Side-chain swaps in a minibinder against a Hymenobacter STAS/SEC14 domain-containing protein

A tryptophan on a helix near the C-terminus marked the site on the target, a STAS/SEC14 domain-containing protein from Hymenobacter. Around it lay a strand and a proline-rich tail. The structures and the direction of each binding change were computed, and none was checked by measurement.

Target: MAVTYLLQSALLDVQLDEEHAWLYMAWKGPLAMAPVQAACAQVLGFIQQTGVRKVLNDNTLVTQSSWELARWVAENYLPRAAHLGIESVAWVQSADIFSRAYINTIEAAAGPLPQLALFEDVASAYEWLRLPTIPLPS

Starting 70-residue binder: SQLVRLIEQFMSIPNAGSASYALRRYAKRFPLDEPSEREAVARVIAELRPGAAEPMREVFDEIEERIRRA

In silico complex, binder last:
């Protein structure tokens, strides 16, 4: 069965998971600010078009990132995704040890929405994401 | 209690290392201001601890410490 992609590129694949009604996003290789920002703009468009409320953000193939990029994602992309209706993001960490260091920046800068849970593997992220979203207390 | 539900969700995840990693970080976003919630969380931890792998038991210890300090 052929997989339907909303985006397929060297940097990022985006697939609509129709069964679970979420976007699966797989980032690949080194992440640079300008290409990631452009890809995120496309992703926000897909969120608006599909109306999904959940994202599985797979970073297992990421080989390089930066503090500046992590902060930008947490302060700019995630709030915009939440505004468009994203309630939950399962974030799968890079296998690269140096890339994992930026996770703390994302957690520290993230607001209450979307609900952000960090995982070490895709299977665990899938299992969590398919469960009902538990709202944060006010 | 939403934290009770969160704990139960992460216990259902087969990979205890990944589940405990996620619970440790995500549980911090749930305050323990109400005494009845603290009691409910302590109860669910006690019920789940015998079946929990070591990484998850460490997270349970951390949550219990939050309860003691509240």
């Amino acid at each position: 069965m052929a997989v339907t992609y909303l985006l397929q590129s060297a940097l990022l694949d985006v697939q609509l998971d129709e069964e679970h009604a979420w976007l699966y996003m797989a980032w690949k290789g080194p992440l640079a600010m300008a290409p990631v920002q452009a890809a995120c703009a496309q992703v926000l468009g897909f969120i608006q078009q599909t109306g999904v409320r959940k994202v599985l953000n797979d970073n297992t193939l990421v080989t390089q990132s930066s503090w500046e990029l992590a902060r930008w994602v947490a302060e700019n992309y995630l709030p915009r995704a939440a505004h468009l209706g994203i309630e939950s993001v399962a974030w799968v960490q890079s296998a690269d040890i140096f890339s994992r260091a930026y996770i703390n920046t994302i957690e520290a800068a993230a607001g209450p929405l979307p609900q952000l849970a960090l995982f070490e593997d895709v299977a665990s992220a899938y299992e969590w994401l398919r469960l009902p979203t538990i709202p944060l207390p006010s | 209690s939403q934290l009770v539900r969160l704990i139960e969700q992460f216990m259902s995840i087969p990979n205890a290392g990944s589940a405990s990693y996620a619970l440790r970080r995500y549980a911090k976003r749930f305050p323990l201001d109400e005494p009845s919630e603290r009691e409910a969380v302590a109860r669910v931890i006690a019920e789940l601890r015998p079946g929990a792998a070591e990484p998850m038991r460490e997270v349970f210890d951390e949550i219990e410490e939050r309860i003691r300090r509240a």

That tryptophan, W128, met binder residues F10, I13 and Y26. The binder's first helix ran past I134 in the target's tail, while its second lay along the target's strand, Q115 to F119. Each design below was built on and compared with the reference, meaning the best design up to that point.

1. The predicted effect of Q2V, S18Y and R29Y on binding, judged against the starting design, was a large reduction. Binder S18 had hydrogen-bonded to target D121 and the E120 backbone, where a tyrosine may have been too bulky, and R29 had bonded to the backbone of target G111. The variant could not be placed reliably, so the cause stayed uncertain.

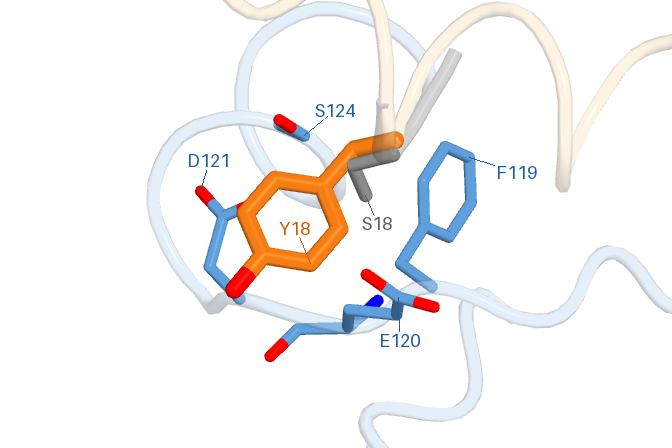
S18Y overlaid on the earlier pose near target E120 and D121, with the old side chain gray, the new one orange and target residues blue. Throughout, dashed lines are the polar contacts of just the one model drawn; the text goes by what most predictions agree on, which may be fewer bonds.

2. The variant with F10V, G17Y and R29V fell far short of the reference in modelled binding, and its position was uncertain. In the first helix, F10 had rested against target F119 and W128, aromatic neighbours that a short valine would probably struggle to reach. Valine also lacked the hydrogen-bonding tip of binder R29.

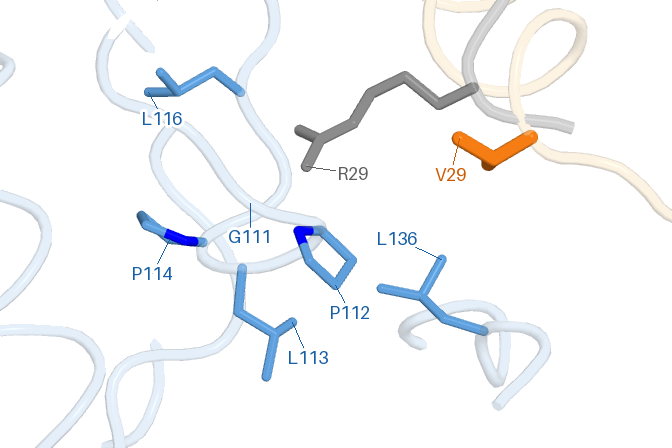
R29V beside target G111, P112 and L136.

3. R5Q, L6I and R25Q were predicted to weaken binding greatly, leaving no dependable structure. Binder R5 and L6 had both touched target I134, while R25 had formed a salt bridge with target E107 and a hydrogen bond with N104. Removing that positive charge was one plausible cost.

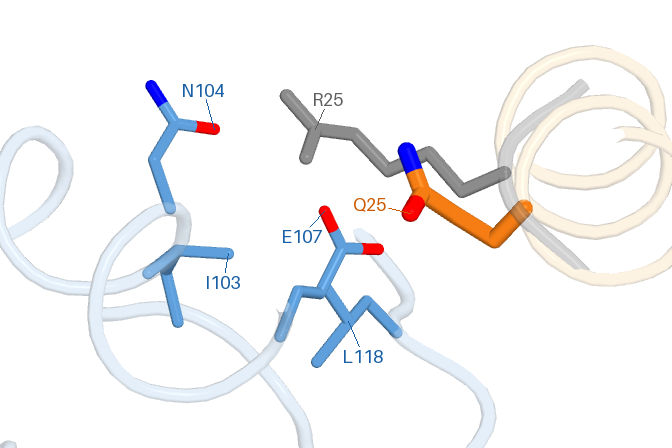
R25Q overlaid on the earlier pose, with target N104, E107 and L118.

4. The computed effect of S18M, Y26F and F30A was a steep reduction in binding. The swaps removed the hydroxyls of binder S18 and Y26, along with the F30 ring that had lain against I134, L136 and P137 in the target's tail. Without a trustworthy model, these losses could not be weighed separately.

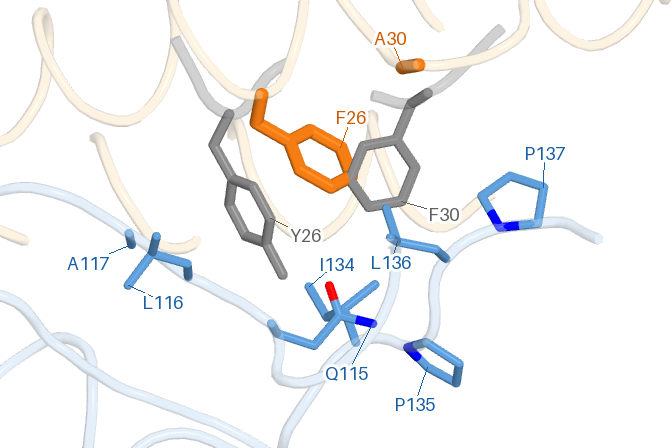
Y26F and F30A overlaid on the earlier pose, with target Q115, L136 and P137.

5. The R5L, G17P and Y21R variant underperformed the reference in predicted binding. Binder L5 still touched target I134, but R21 kept neither the tyrosine's hydrogen bond to target Q93 nor its packing against L118 and E120. Binder P17 made no lasting contact. Elsewhere, R25 lost target N104 and F30 lost target I134, so the cost may have been spread across the interface.

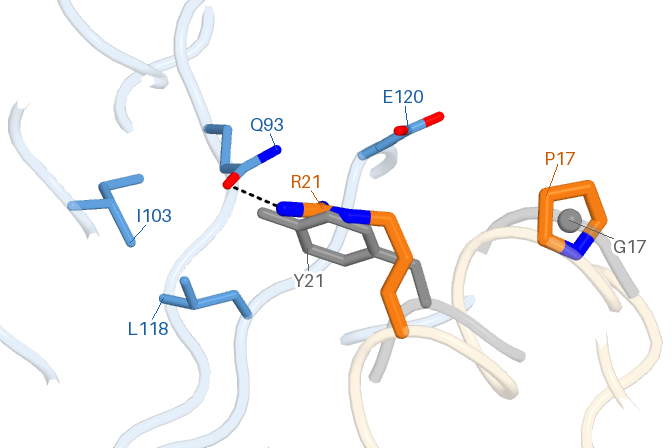
Y21R and G17P near target Q93, L118 and E120.

6. F10V, N15L and Y21R sharply weakened modelled binding. The binder gave up two aromatic rings that had covered target W128, F119 and L118, whereas loop residue N15 had only grazed the target. Lost packing seemed a reasonable explanation, although the complex was too uncertain to confirm it.

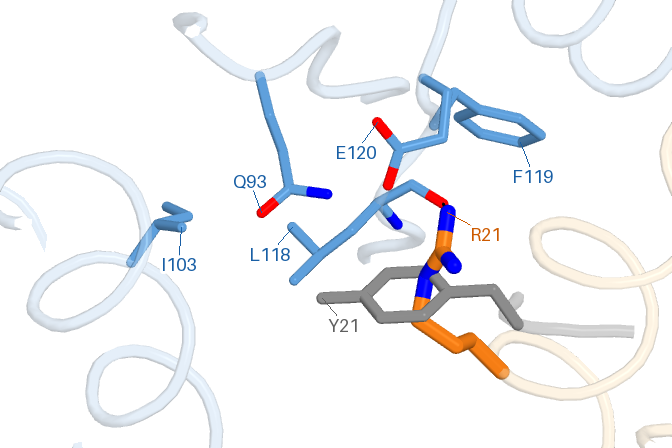
Y21R with target Q93, L118 and E120.

7. The expected effect of I13K, P14A and A22L was a large drop in binding, and no clear arrangement emerged. Lysine put a charge where binder I13 had nestled against target S124 and W128, and leucine added bulk where A22 had sat against target F119. Either could have spoiled the fit.

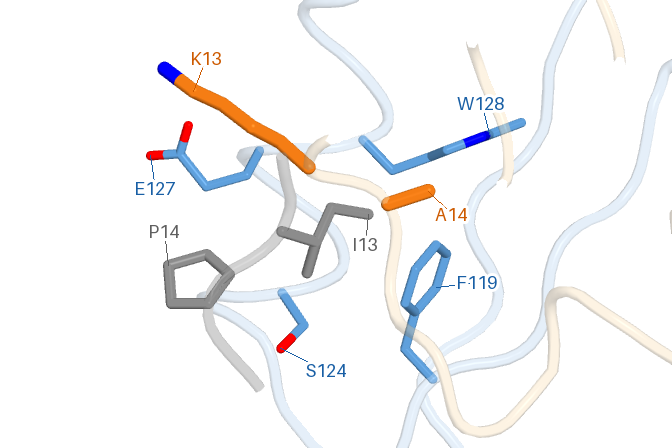
I13K and P14A beside target S124, E127 and W128.

8. The variant with A22N, V44L and A46E far outperformed the reference in predicted binding, and all three swaps were carried forward. Where alanine had touched target F119, binder N22 packed against target A117 and L118 and hydrogen-bonded to the L118 backbone. An amide suits the exposed backbone of a strand, making this the likeliest source of the gain, though the third-helix swaps, away from the target, may have helped indirectly. Binder I13 and P14 also gained contact with target E127, while F10 left target F119 and the hydrogen bonds from S18 to target D121 and Y21 to target Q93 disappeared.

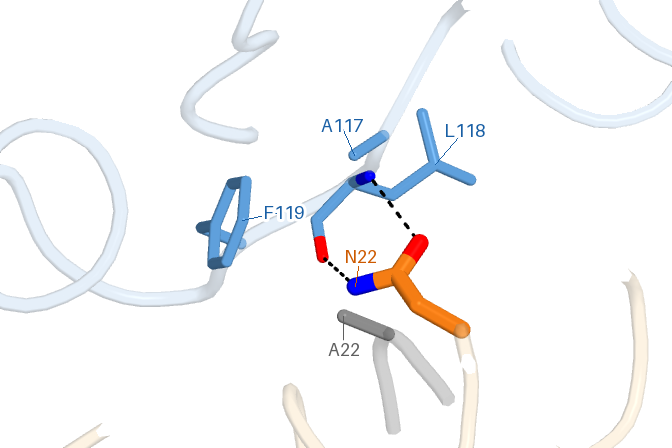
A22N against target A117, L118 and F119.

9. R5M, I13K and N22L were computed to weaken binding severely relative to the new reference. Leucine could not make the side-chain hydrogen bond of binder N22, and lysine again replaced a nonpolar neighbour of target W128. Both remained suspects, since the binder's placement was unreliable.

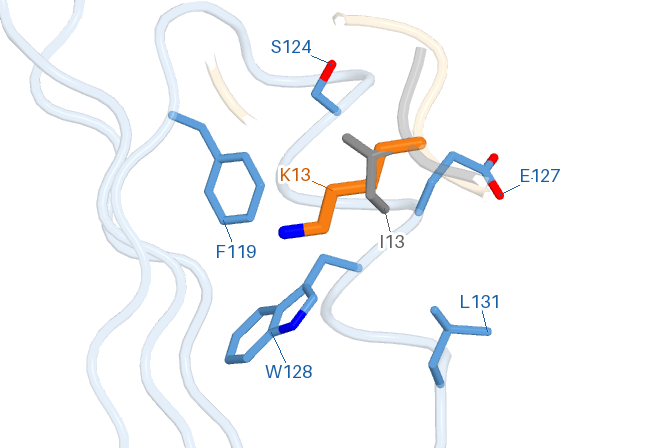
I13K overlaid on the earlier pose, with target S124, E127 and W128.

10. The predicted effect of Q2R, Q9A and N22S was a large reduction in binding, with no convincing structure. Binder Q9 had lain against target L131 and I134 and bonded to the P132 backbone. Alanine probably surrendered that hold on the tail, while serine offered the strand less surface than asparagine.

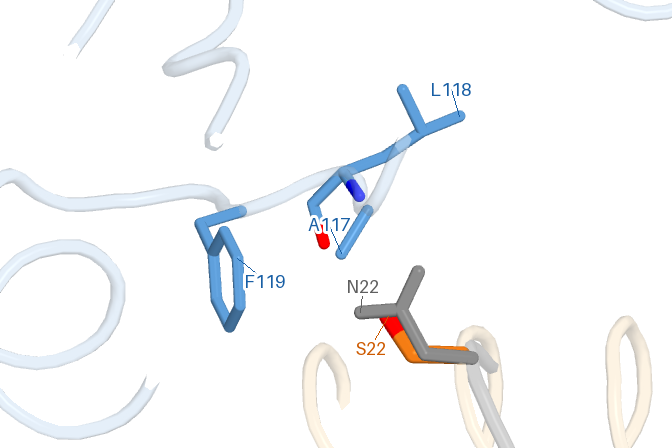
N22S overlaid on the earlier pose, with target A117, L118 and F119.

11. The Q2E, N15D and Y26F variant outperformed the reference in modelled binding and replaced it. Binder Y26 had touched target L136 and bonded to the L116 backbone; F26 gave up that bond but packed among target L116, A117, W128 and L136. This largely nonpolar pocket plausibly suited the bare ring, although the swap was not isolated and had been part of a loss in design 4. Binder E2 stayed on target I134. D15 kept its backbone bond to target S124 but lost bonds to target E120 and D121 and sat near the latter's like charge, so its contacts explained no gain.

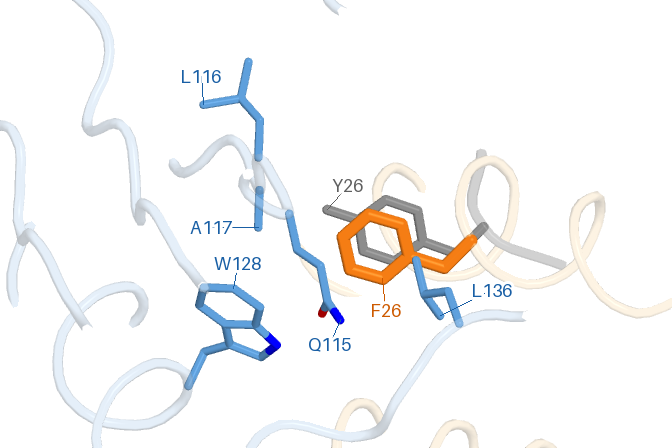
Y26F among target L116, A117, W128 and L136.

12. E2S, Y21K and F26W left predicted binding about unchanged, and the reference stood. Binder W26 occupied much the same pocket, touching target Q115, A117, W128 and L136. K21 lost the tyrosine's contacts with target E107 and L118, and S2 only brushed the target's tail. Either those contacts mattered little or the larger ring compensated.

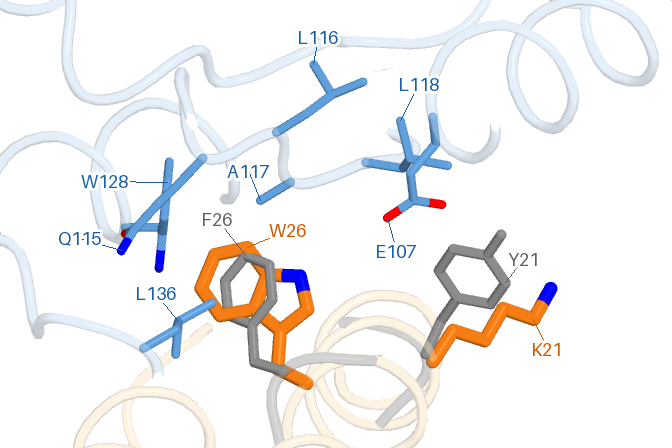
F26W and Y21K with target E107, A117, L118 and W128.

13. The computed effect of E2R, I13L and N22S on binding was a large reduction. Binder S22 kept the bond to the target L118 backbone but no longer packed against that residue, and both L13 and D15 lost their hold on target S124. New contacts, including a bond from R2 to the target P135 backbone, apparently did not compensate, though such modest changes only partly explained the drop.

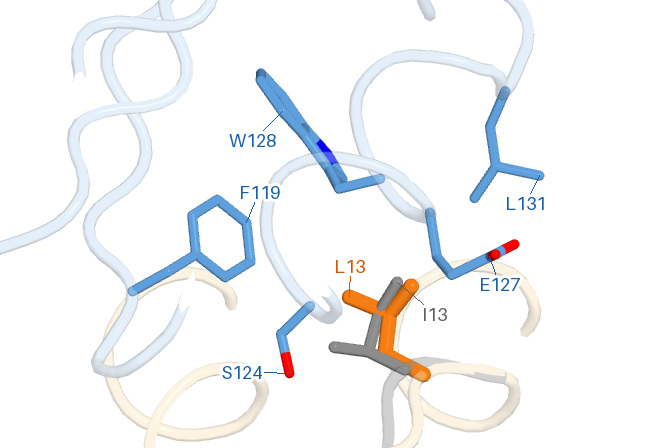
I13L beside target S124, E127 and W128.

14. The F10L, D15I and F26Y variant badly underperformed the reference in predicted binding and had no well-defined position. It removed the binder's F10 ring from target W128, made a polar loop residue greasy, and returned a hydroxyl to the pocket beside target A117. Any of these might have contributed.

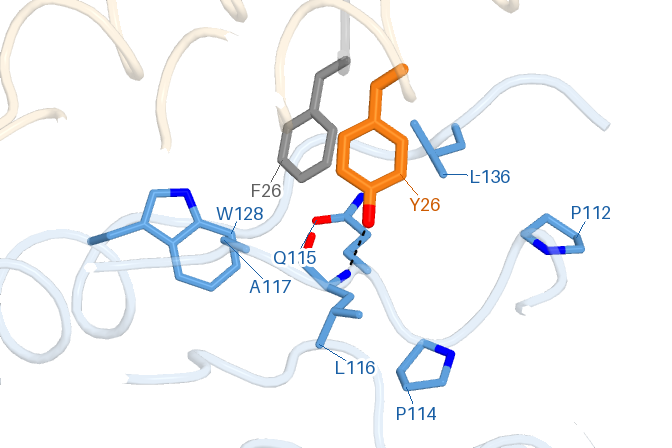
F26Y among target L116, A117, W128 and L136.

15. Q9F, I13V and R29E greatly weakened modelled binding. The binder moved to a different surface, with F9 against target W67, A101, Y102 and T105, and V13 also on target T105. Binder Q9 and R29 had bonded to the tail's backbone at target P132 and P137, and losing both donors may have released the original arrangement.

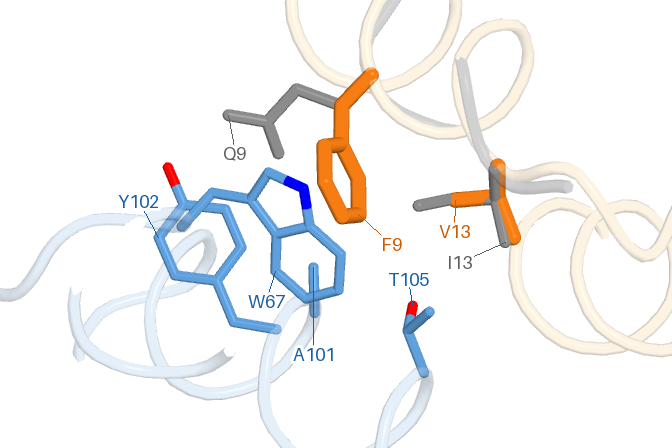
Q9F and I13V near target W67, A101, Y102 and T105, with the old binder overlaid on the new pose.

16. The expected effect of R5L, Y21R and F26L was a steep fall in binding. Binder L26 touched only target Q115, abandoning the pocket that phenylalanine had filled, and R21 found no stable partner. L5 stayed on target I134. Since design 12 had tolerated losing the Y21 contacts, the missing ring at binder position 26 looked the likelier cause.

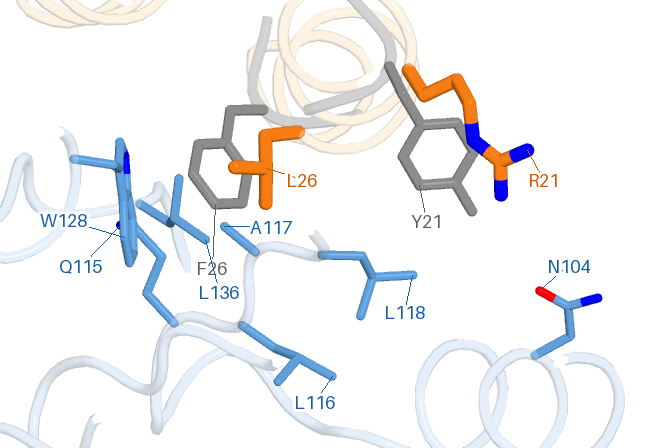
F26L and Y21R with target Q115, L118, W128 and L136.

17. The variant with P14N, N22Y and F30I lagged far behind the reference in computed binding. Tyrosine was probably too large for the place where binder N22 met the strand. The other swaps altered the binder's contacts with the target's helix (P14) and tail (F30), but the model was too doubtful to show how.

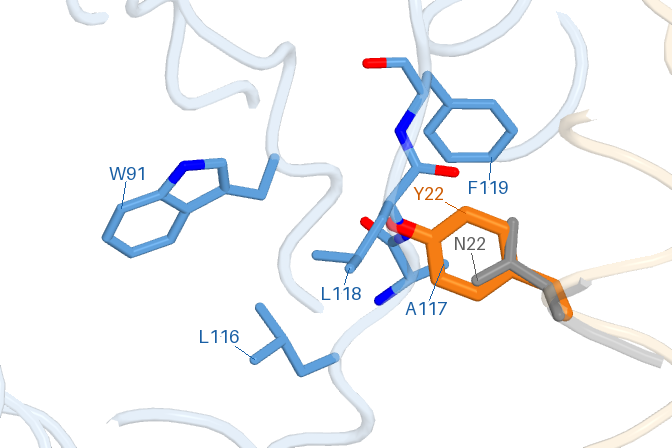
N22Y overlaid on the earlier pose, with target A117, L118 and F119.

18. I13T, D15H and S18F were predicted to weaken binding greatly. Binder H15 bonded to target D121 and S124, and F18 spread over target Q93, L118, F119 and E120, though without serine's bond to the E120 backbone. Meanwhile T13 lost isoleucine's contacts with target S124, E127 and W128, and N22 stopped packing against target L118. The added surface apparently could not replace that fit.

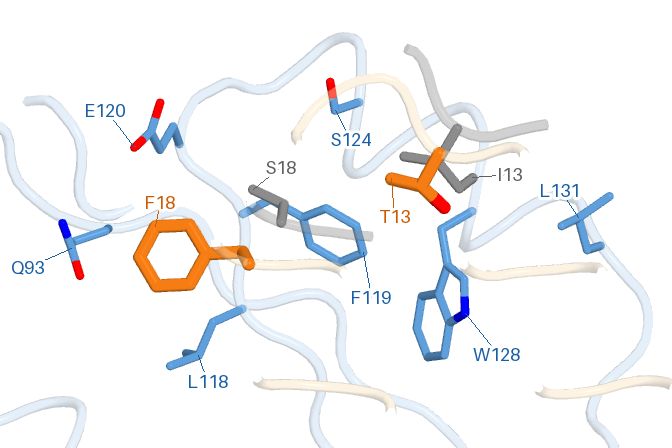
S18F and I13T with target F119, E120, S124 and W128.

The best binder overall was design 11, which carried Q2E, N15D, A22N, Y26F, V44L and A46E and was predicted to bind far better than the start.

Final binder: SELVRLIEQFMSIPDAGSASYNLRRFAKRFPLDEPSEREAVARLIEELRPGAAEPMREVFDEIEERIRRA

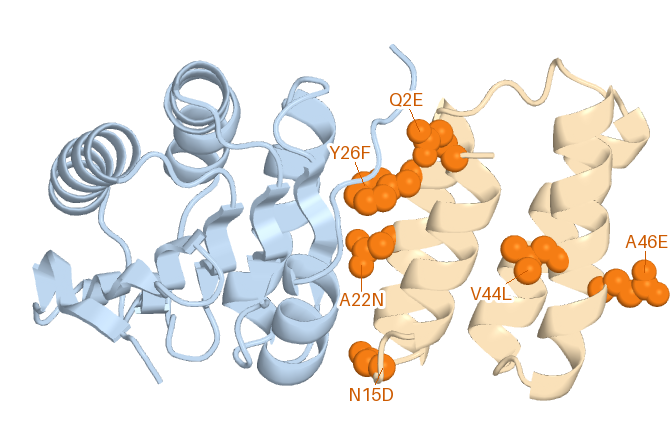
The whole final complex, with the target pale blue, the binder pale orange and side chains that differ from the start as orange spheres.

Because swaps always came in threes, the preferences at single positions remained inferences. Around target W128, the predictions favored nonpolar binder side chains: phenylalanine at 10, isoleucine at 13, and phenylalanine or perhaps tryptophan at 26. Along the target's strand and the adjoining loop, they favored compact hydrogen-bonding residues, with binder N22 on the target L118 backbone and S18 on the target E120 backbone, while R25 paired with target E107. The target's tail was held by backbone bonds from binder Q9 and R29 and by packing from E2, R5, L6 and F30.

The predictions disfavored designs with bulky residues at binder positions 18 or 22, charged or polar ones at 13, aliphatic replacements for the rings at 10 and 26, or no hydrogen-bond donors at 9 and 29. The modelled target did best with its tryptophan closely covered and with polar partners for its exposed backbone on either side.